The target is an SH3 domain-containing protein from Streptosporangiales, and the sequence shown may be just one domain of it. Its site is a surface of strands and loops where aromatic and aliphatic side chains lie among charged ones.

Target sequence: MRLALNVRRFAVAAAAVTATAGLLPITATAAQAAPAGPVPASAHAAQRLDFRAPGIIIWSEPRKGSVRRGLGYPGQGFESDKVEKHAYYMCDNGLDTEWWYHGRNVGTGVTGWVPACNLTY

Starting design, a helical minibinder of 64 residues: QSELDEASNYMDFLRIIDESKDEKEFLKKFKKKFPKPSKNPSDAFIAYHKRQAKRYFKKKAAAQ

Predicted starting complex, target first:
Amino acid sequence: MRLALNVRRFAVAAAAVTATAGLLPITATAAQAAPAGPVPASAHAAQRLDFRAPGIIIWSEPRKGSVRRGLGYPGQGFESDKVEKHAYYMCDNGLDTEWWYHGRNVGTGVTGWVPACNLTY
Amino acid sequence: QSELDEASNYMDFLRIIDESKDEKEFLKKFKKKFPKPSKNPSDAFIAYHKRQAKRYFKKKAAAQ
């Protein structure tokens, strides 16, 4: 069930607006895209998070009971490139959520899904 | 459209959780971010997440 795709649009706001693309004589594309500053990272770009507590499970699918791919610990970092609404999850810290981040434990390289209530900045 | 707003509102909730040392500070920041009445997010969303925050900070205080 790949339903995860709905929100997969593009995470990049600097839409190659002038993406007409490699047509530009030089790769001076930056000349155009960098004006007012970048798009806020929170919505589209890869996002660096961290594990809120020791021993956070990284799941193979965005639901409790899928395969446990590995663990995360505060300080290891979790680099995520998408957030999607999936199965309800109750975290041990009193928060619950239907939002899940997919990403990679920067310290270990393990990839998978973590409910948002188990992540922090 | 609607999903983007939901995700954004939830992420704002989590940010305020992370920026707050206790429930009192959370409520101050949360009400500033989402003043009532509100259509986006709904009043139900606001009430639900205030309850979650209360639960979270209670557990956090007990673990200190």

Helix 1 of the binder runs past the target's Lys85, Trp99 and Ala116 toward Arg52 and Tyr121, while helix 3 lies against the target stretch from Asp92 to Asp96. All structures and outcomes here are computed, and none has been checked by experiment.

The first mutant, R55H/Y56L, alters neighbours in helix 3. Arg55 forms a salt bridge with the target's Asp96 and a hydrogen bond to the Gly94 backbone, while Tyr56 rests on the target's Asn93 and Leu95. The mutant ranks far worse than the start. His55 finds no stable partner, Leu56 only grazes the surface, and the binder shifts. Shortening both side chains probably loosens helix 3, though their shares cannot be separated here.

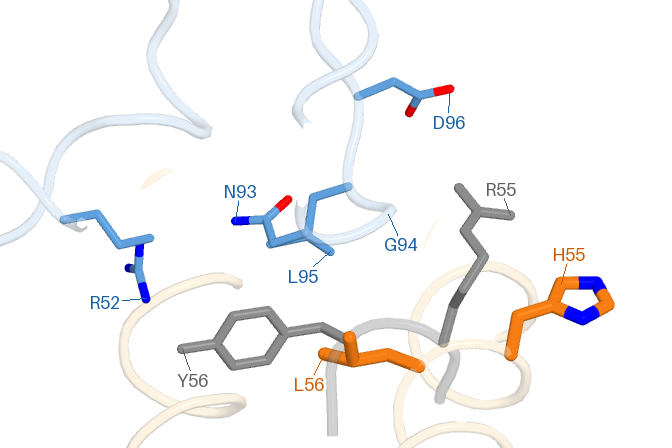
R55H/Y56L near the target's Asn93, Gly94, Leu95 and Asp96, with old side chains gray, new ones orange and target residues blue. Here and below, any dashes link polar atoms that lie close in one sampled model; the text goes by what most predictions agree on, which may be fewer bonds.

Q52Y replaces a helix 3 glutamine that lies against the target's Leu95 and hydrogen-bonds to both the backbone and side chain of Asp96. The modelled interaction gets much weaker. Tyrosine keeps those contacts, but the binder moves, and its Phe13, Tyr48 and Arg55 each lose an interaction with the same stretch. The ring seems to fit only at its neighbours' expense.

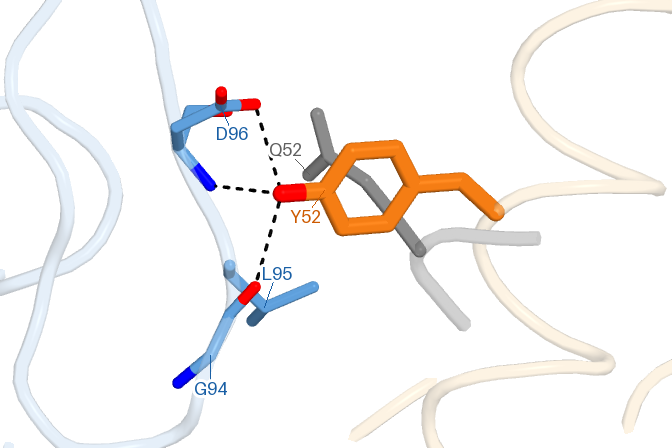
Q52Y beside the target's Gly94, Leu95 and Asp96.

In E6P/R15Y, both changes fall in helix 1. Glu6 pairs with the target's Lys85 and touches Trp99, and Arg15 hydrogen-bonds to the target's Tyr121. This mutant ranks lower. Both new residues still touch the aromatic rings, but the salt bridge and hydrogen bond are gone. Proline may also disturb the helix, since it has no backbone NH to donate.

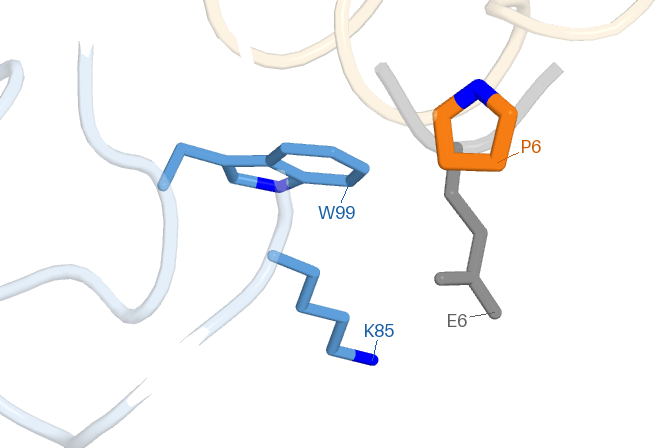
E6P with the target's Lys85 and Trp99.

A7E/F13K puts charges at two nonpolar positions of helix 1, where Ala7 touches the target's Trp99 and Phe13 covers Leu95. It ranks worse than the start. Glu7 reaches the target's Val83 and hydrogen-bonds to Tyr101, while Lys13 hardly meets Leu95. Lost hydrophobic cover or a partly buried charge could each outweigh the added contacts.

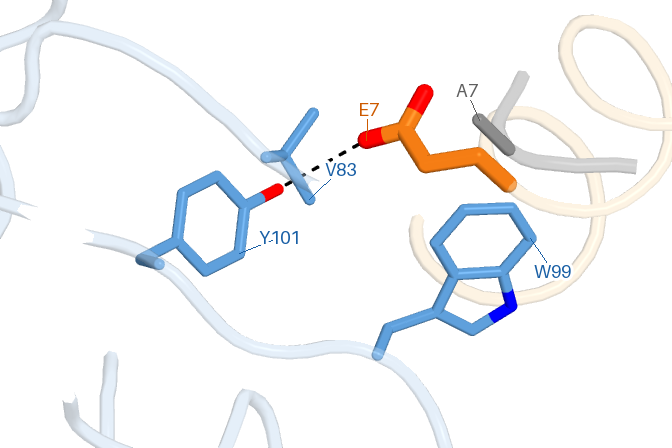
A7E among the target's Val83, Trp99 and Tyr101.

E6R reverses the charge of the binder's partner for the target's Lys85. The predicted interaction gets weaker. Arg6 still lies on the target's Trp99, but the salt bridge is lost, and placing one positive charge near another is a likely cause.

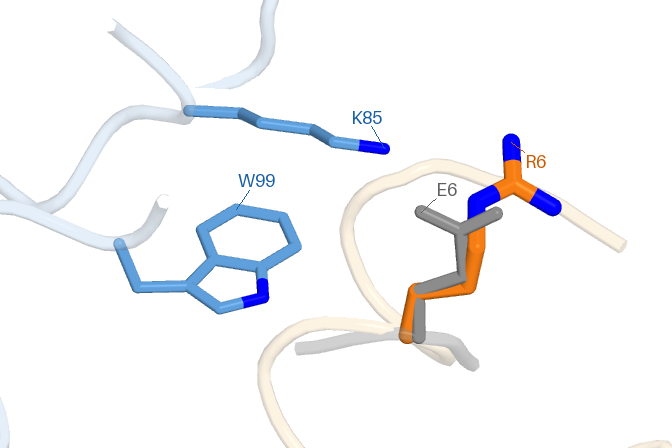
E6R next to the target's Lys85 and Trp99.

R55H now appears alone, replacing the arginine that holds the target's Gly94 and Asp96. It ranks worse, though by less than R55H/Y56L. His55 touches Gly94 but makes neither the hydrogen bond nor the salt bridge. Histidine is shorter and mostly uncharged, so the position appears to need arginine's reach and charge.

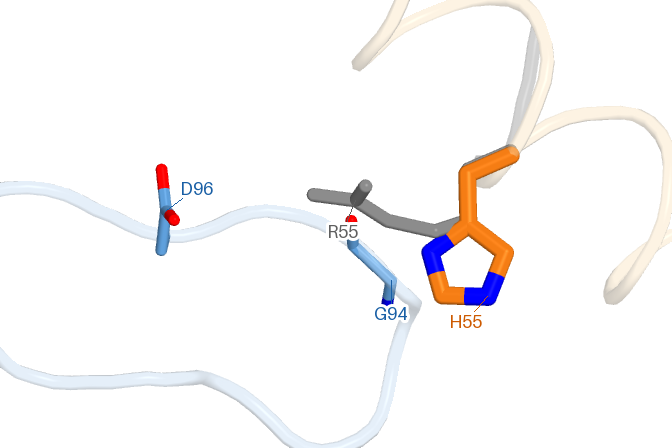
R55H with the target's Gly94 and Asp96.

E3D shortens a glutamate near the start of helix 1 that only brushes the target's Asn6, Val7 and Trp99. The mutant ranks lower. Asp3 settles against Trp99, and the binder's Tyr10 gains a hydrogen bond to the target's Asp96 backbone, so the contacts do not explain the decline.

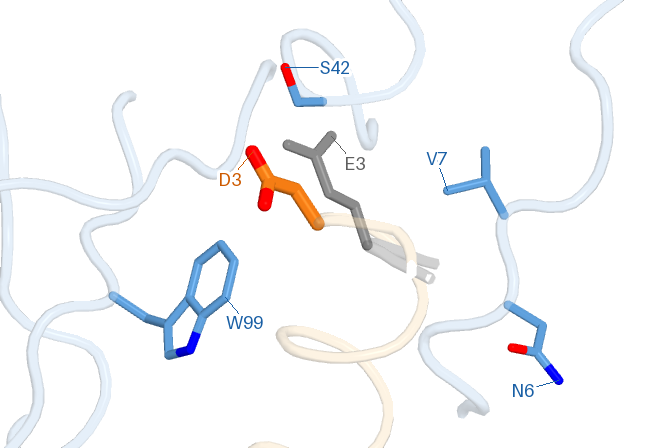
E3D near the target's Asn6, Val7 and Trp99.

D18L/Y56D touches both binding helices. Asp18 forms a salt bridge with the target's Arg52 and hydrogen-bonds to Thr120 and the Tyr121 backbone, while Tyr56 covers the target's Asn93 and Leu95. The result ranks far lower, and the complex is too uncertain for its contacts to be read. Plausibly both changes are mismatched, one putting a hydrocarbon among polar groups and the other a charge against leucine.

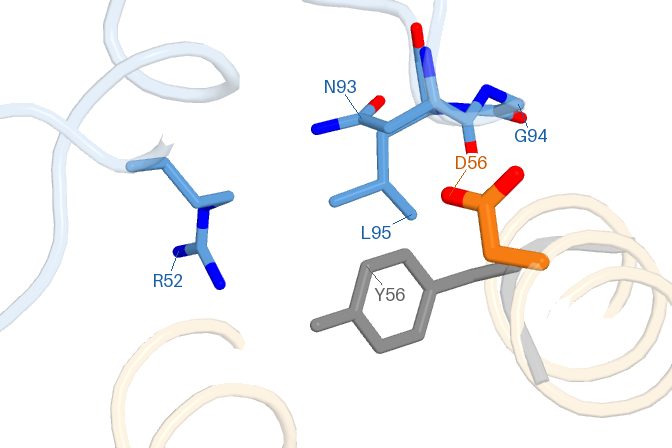
Y56D, overlaid on the earlier design's pose, with the target's Asn93, Gly94 and Leu95.

L4S/D18E changes Leu4, which has no lasting contact with the target, and lengthens the acid that meets the target's Arg52, Thr120 and Tyr121. The ranking is essentially unchanged. Ser4 stays clear, Glu18 keeps only the bond to the Tyr121 backbone, and the binder's Ile17 comes against the target's Leu95. The exact network around position 18 therefore seems dispensable.

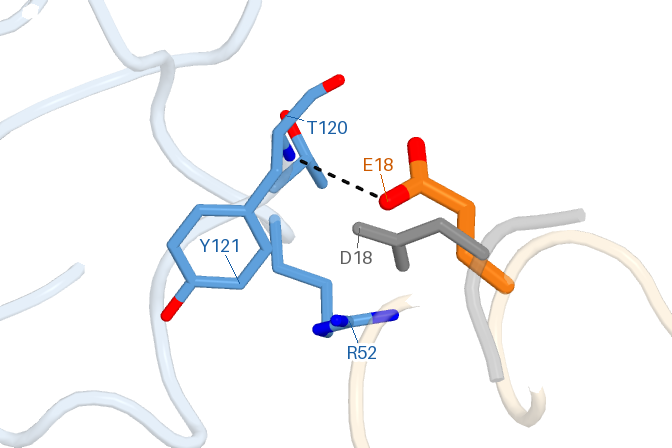
D18E beside the target's Arg52, Thr120 and Tyr121.

D18F puts an aromatic ring in place of the same aspartate and its polar links. It ranks worse. Phe18 leans on the target's Arg52 and Leu95 but cannot hydrogen-bond through its side chain. A large nonpolar group probably suits this polar corner poorly, even when it finds surface to cover.

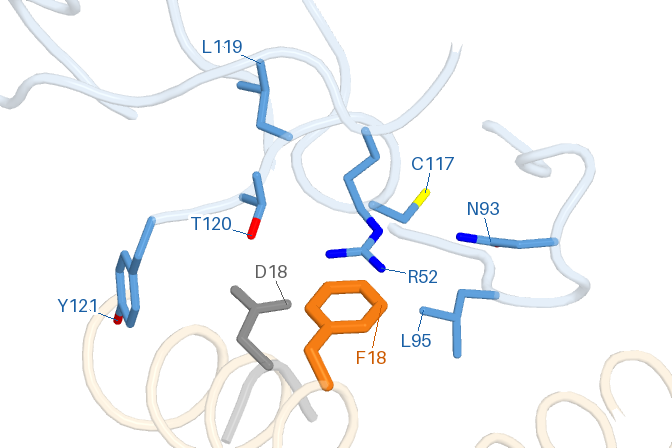
D18F among the target's Arg52, Leu95, Thr120 and Tyr121.

I17Q/D18Y again replaces Asp18, together with Ile17, which lightly touches the target's Arg52 and Leu95. This pair ranks much worse, and no reliable binding arrangement emerges. Bulk at position 18 may again be at fault, but the polar change at 17 could contribute. The start remains the best design so far.

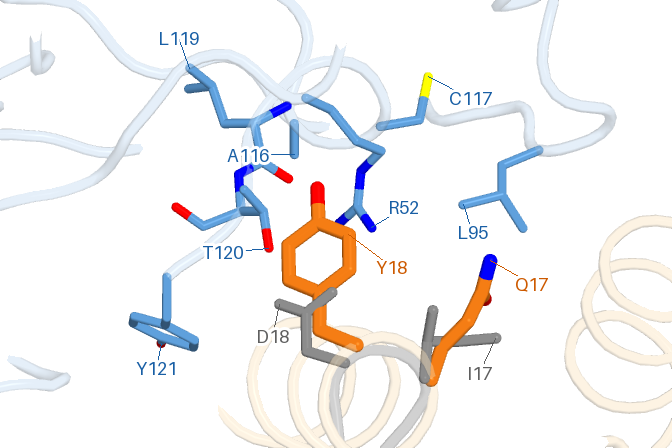
I17Q/D18Y, overlaid on the earlier design's pose, near the target's Arg52, Leu95 and Tyr121.

A7L enlarges the helix 1 alanine that touches the target's Trp99. The modelled interaction gets stronger, and this mutant becomes the best design so far. Leu7 spans the target's Val83 and Trp99, although the binder's Arg15 stops resting on Tyr121. Leucine likely fills a hydrophobic patch that alanine leaves partly open. Glu7 also reached Val83, but it brought a charge and came with a second change.

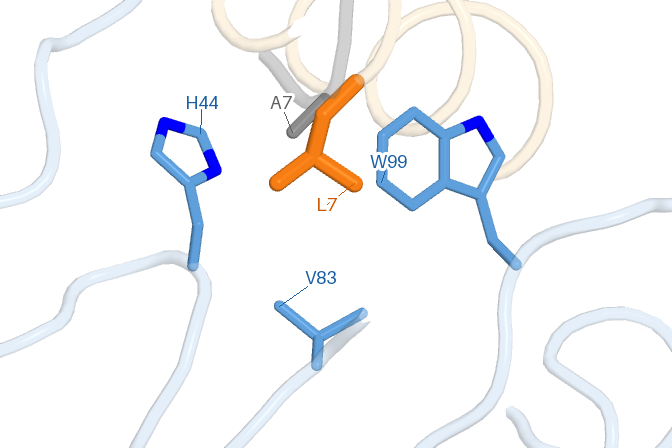
A7L with the target's Val83 and Trp99.

With Leu7 carried forward, D18S/Y48V replaces the aspartate bound to the target's Arg52 and Thr120, and a helix 3 tyrosine that hydrogen-bonds to Asp96. It ranks about level with the A7L design and is not kept. Ser18 hydrogen-bonds to both of the aspartate's partners, while Val48 loses touch with the target. A small polar residue apparently suffices at 18, and new packing by the binder's Arg15 and Ile17 may offset the lost tyrosine.

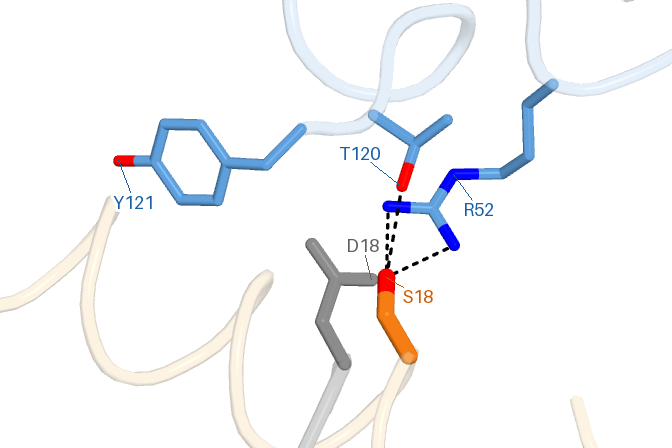
D18S beside the target's Arg52, Thr120 and Tyr121.

E3D/L14A trims two helix 1 residues: Glu3, now lying on the target's Trp99, and Leu14, which meets Ala116. The ranking holds about steady, so the A7L design stays. Asp3 only skims Trp99, and Ala14 touches the target's Tyr121. Full length seems unnecessary at 14, and the contacts leave it unclear why E3D is tolerated here after faring worse alone.

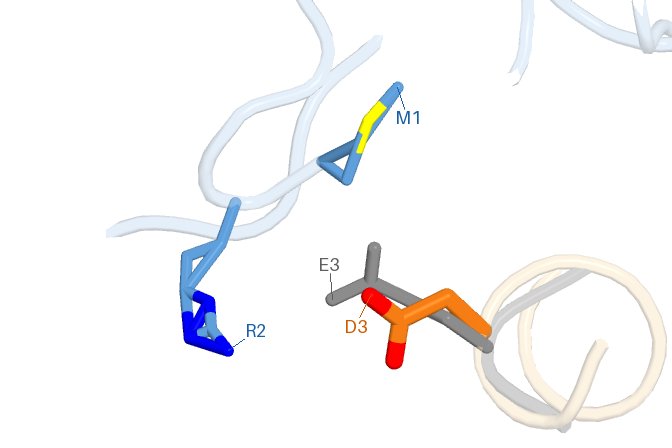
E3D, with the old binder overlaid on the new pose, near the target's Met1 and Arg2.

E6A/Y56V removes the acid paired with the target's Lys85 and the ring over Asn93 and Leu95. The predicted interaction is about as strong as before, and neither change is kept. Ala6 has little contact, while Val56 sits on the target's Gly94 and Leu95, and the binder's Leu14 also reaches Leu95. The salt bridge thus looks expendable in this setting, which suggests that E6R suffered more from its positive charge than from the missing pair.

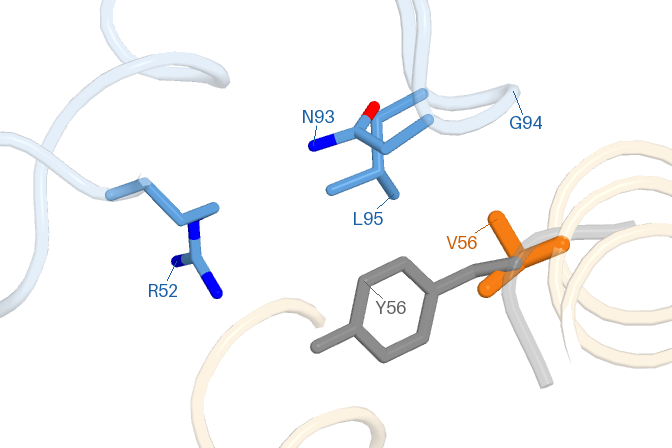
Y56V with the target's Asn93, Gly94 and Leu95.

D18E/Y48R revisits the aspartate that meets the target's Arg52 and Thr120, and the tyrosine on Asp96. It ranks higher and becomes the best design so far, retaining Leu7. Glu18 lies along Arg52 and keeps the salt bridge, and Arg48 pairs with the target's Asp96 and Glu98. A long cation suits these adjacent acids and is a plausible source of the gain, although Y48R is never tested alone.

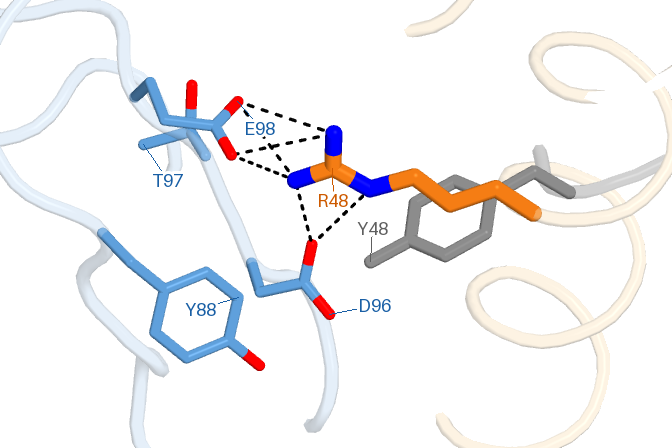
Y48R among the target's Tyr88, Asp96, Thr97 and Glu98.

On this new background, Q52N shortens the glutamine that touches the target's Leu95 and bonds to Asp96. It ranks much the same, and glutamine stays. Asn52 keeps Leu95 and the hydrogen bond to the Asp96 side chain. It gives up the bond to that residue's backbone, which the binder's Tyr10 now makes. Unlike tyrosine, a compact amide appears to fit without displacing its neighbours.

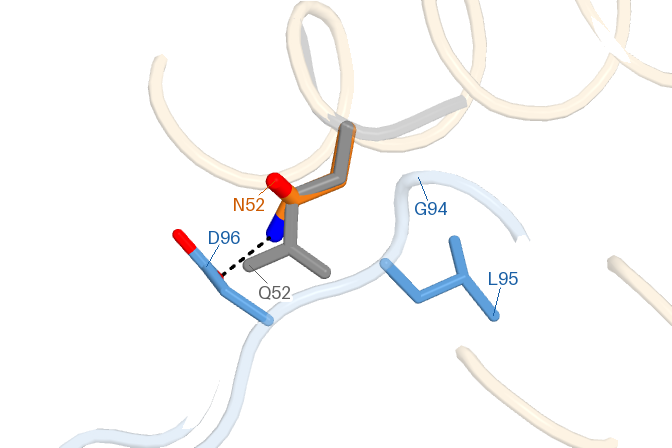
Q52N, with the old binder overlaid on the new pose, beside the target's Gly94, Leu95 and Asp96.

E18D/E23Y restores aspartate opposite the target's Arg52 and changes Glu23, a helix 2 residue with no regular target contact. The ranking hardly moves, and neither change is adopted. Asp18 keeps the salt bridge and regains the target's Thr120, while Tyr23 stays off the interface. The two acids seem interchangeable, which points to Arg48 as the likelier source of the gain in D18E/Y48R.

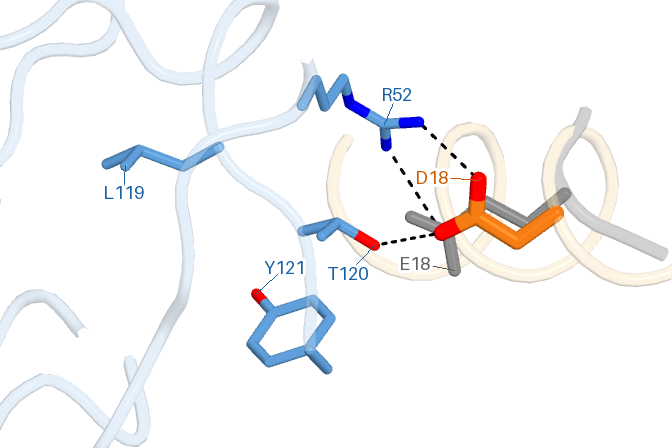
E18D with the target's Arg52, Thr120 and Tyr121.

The best design overall is A7L/D18E/Y48R, which ranks far better than the start and has a confidently predicted interface.

Final sequence: QSELDELSNYMDFLRIIEESKDEKEFLKKFKKKFPKPSKNPSDAFIARHKRQAKRYFKKKAAAQ

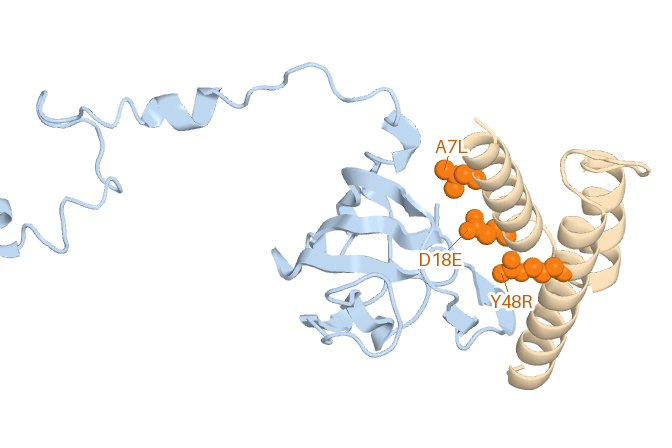
The final complex, with the target pale blue, the binder pale orange and the side chains changed by A7L/D18E/Y48R as orange spheres.

The predictions favor a binder that covers this target's hydrophobic patches and answers its acids with long positive side chains. On helix 1, position 7 does best with leucine against the target's Val83 and Trp99. The binder's Tyr10, never varied, lies on Thr97, Trp99 and Ala116, and its Phe13 and Ile17 cover Leu95. Position 18, facing the target's Arg52, favors a polar side chain such as aspartate, glutamate or serine. On helix 3, the favored arrangement around the target's Asp96 is arginine at 48, which also reaches Glu98, a compact amide at 52, and arginine at 55, which also holds the Gly94 backbone. Position 56 can cover the target's Leu95 with tyrosine or valine.

The models argue against a positive charge at binder position 6, tyrosine at 52, histidine at 55 and large hydrophobic or aromatic groups at 18. Proline at 6, charges at 7, 13 or 56, and glutamine at 17 are also suspect, though each is seen only alongside another change.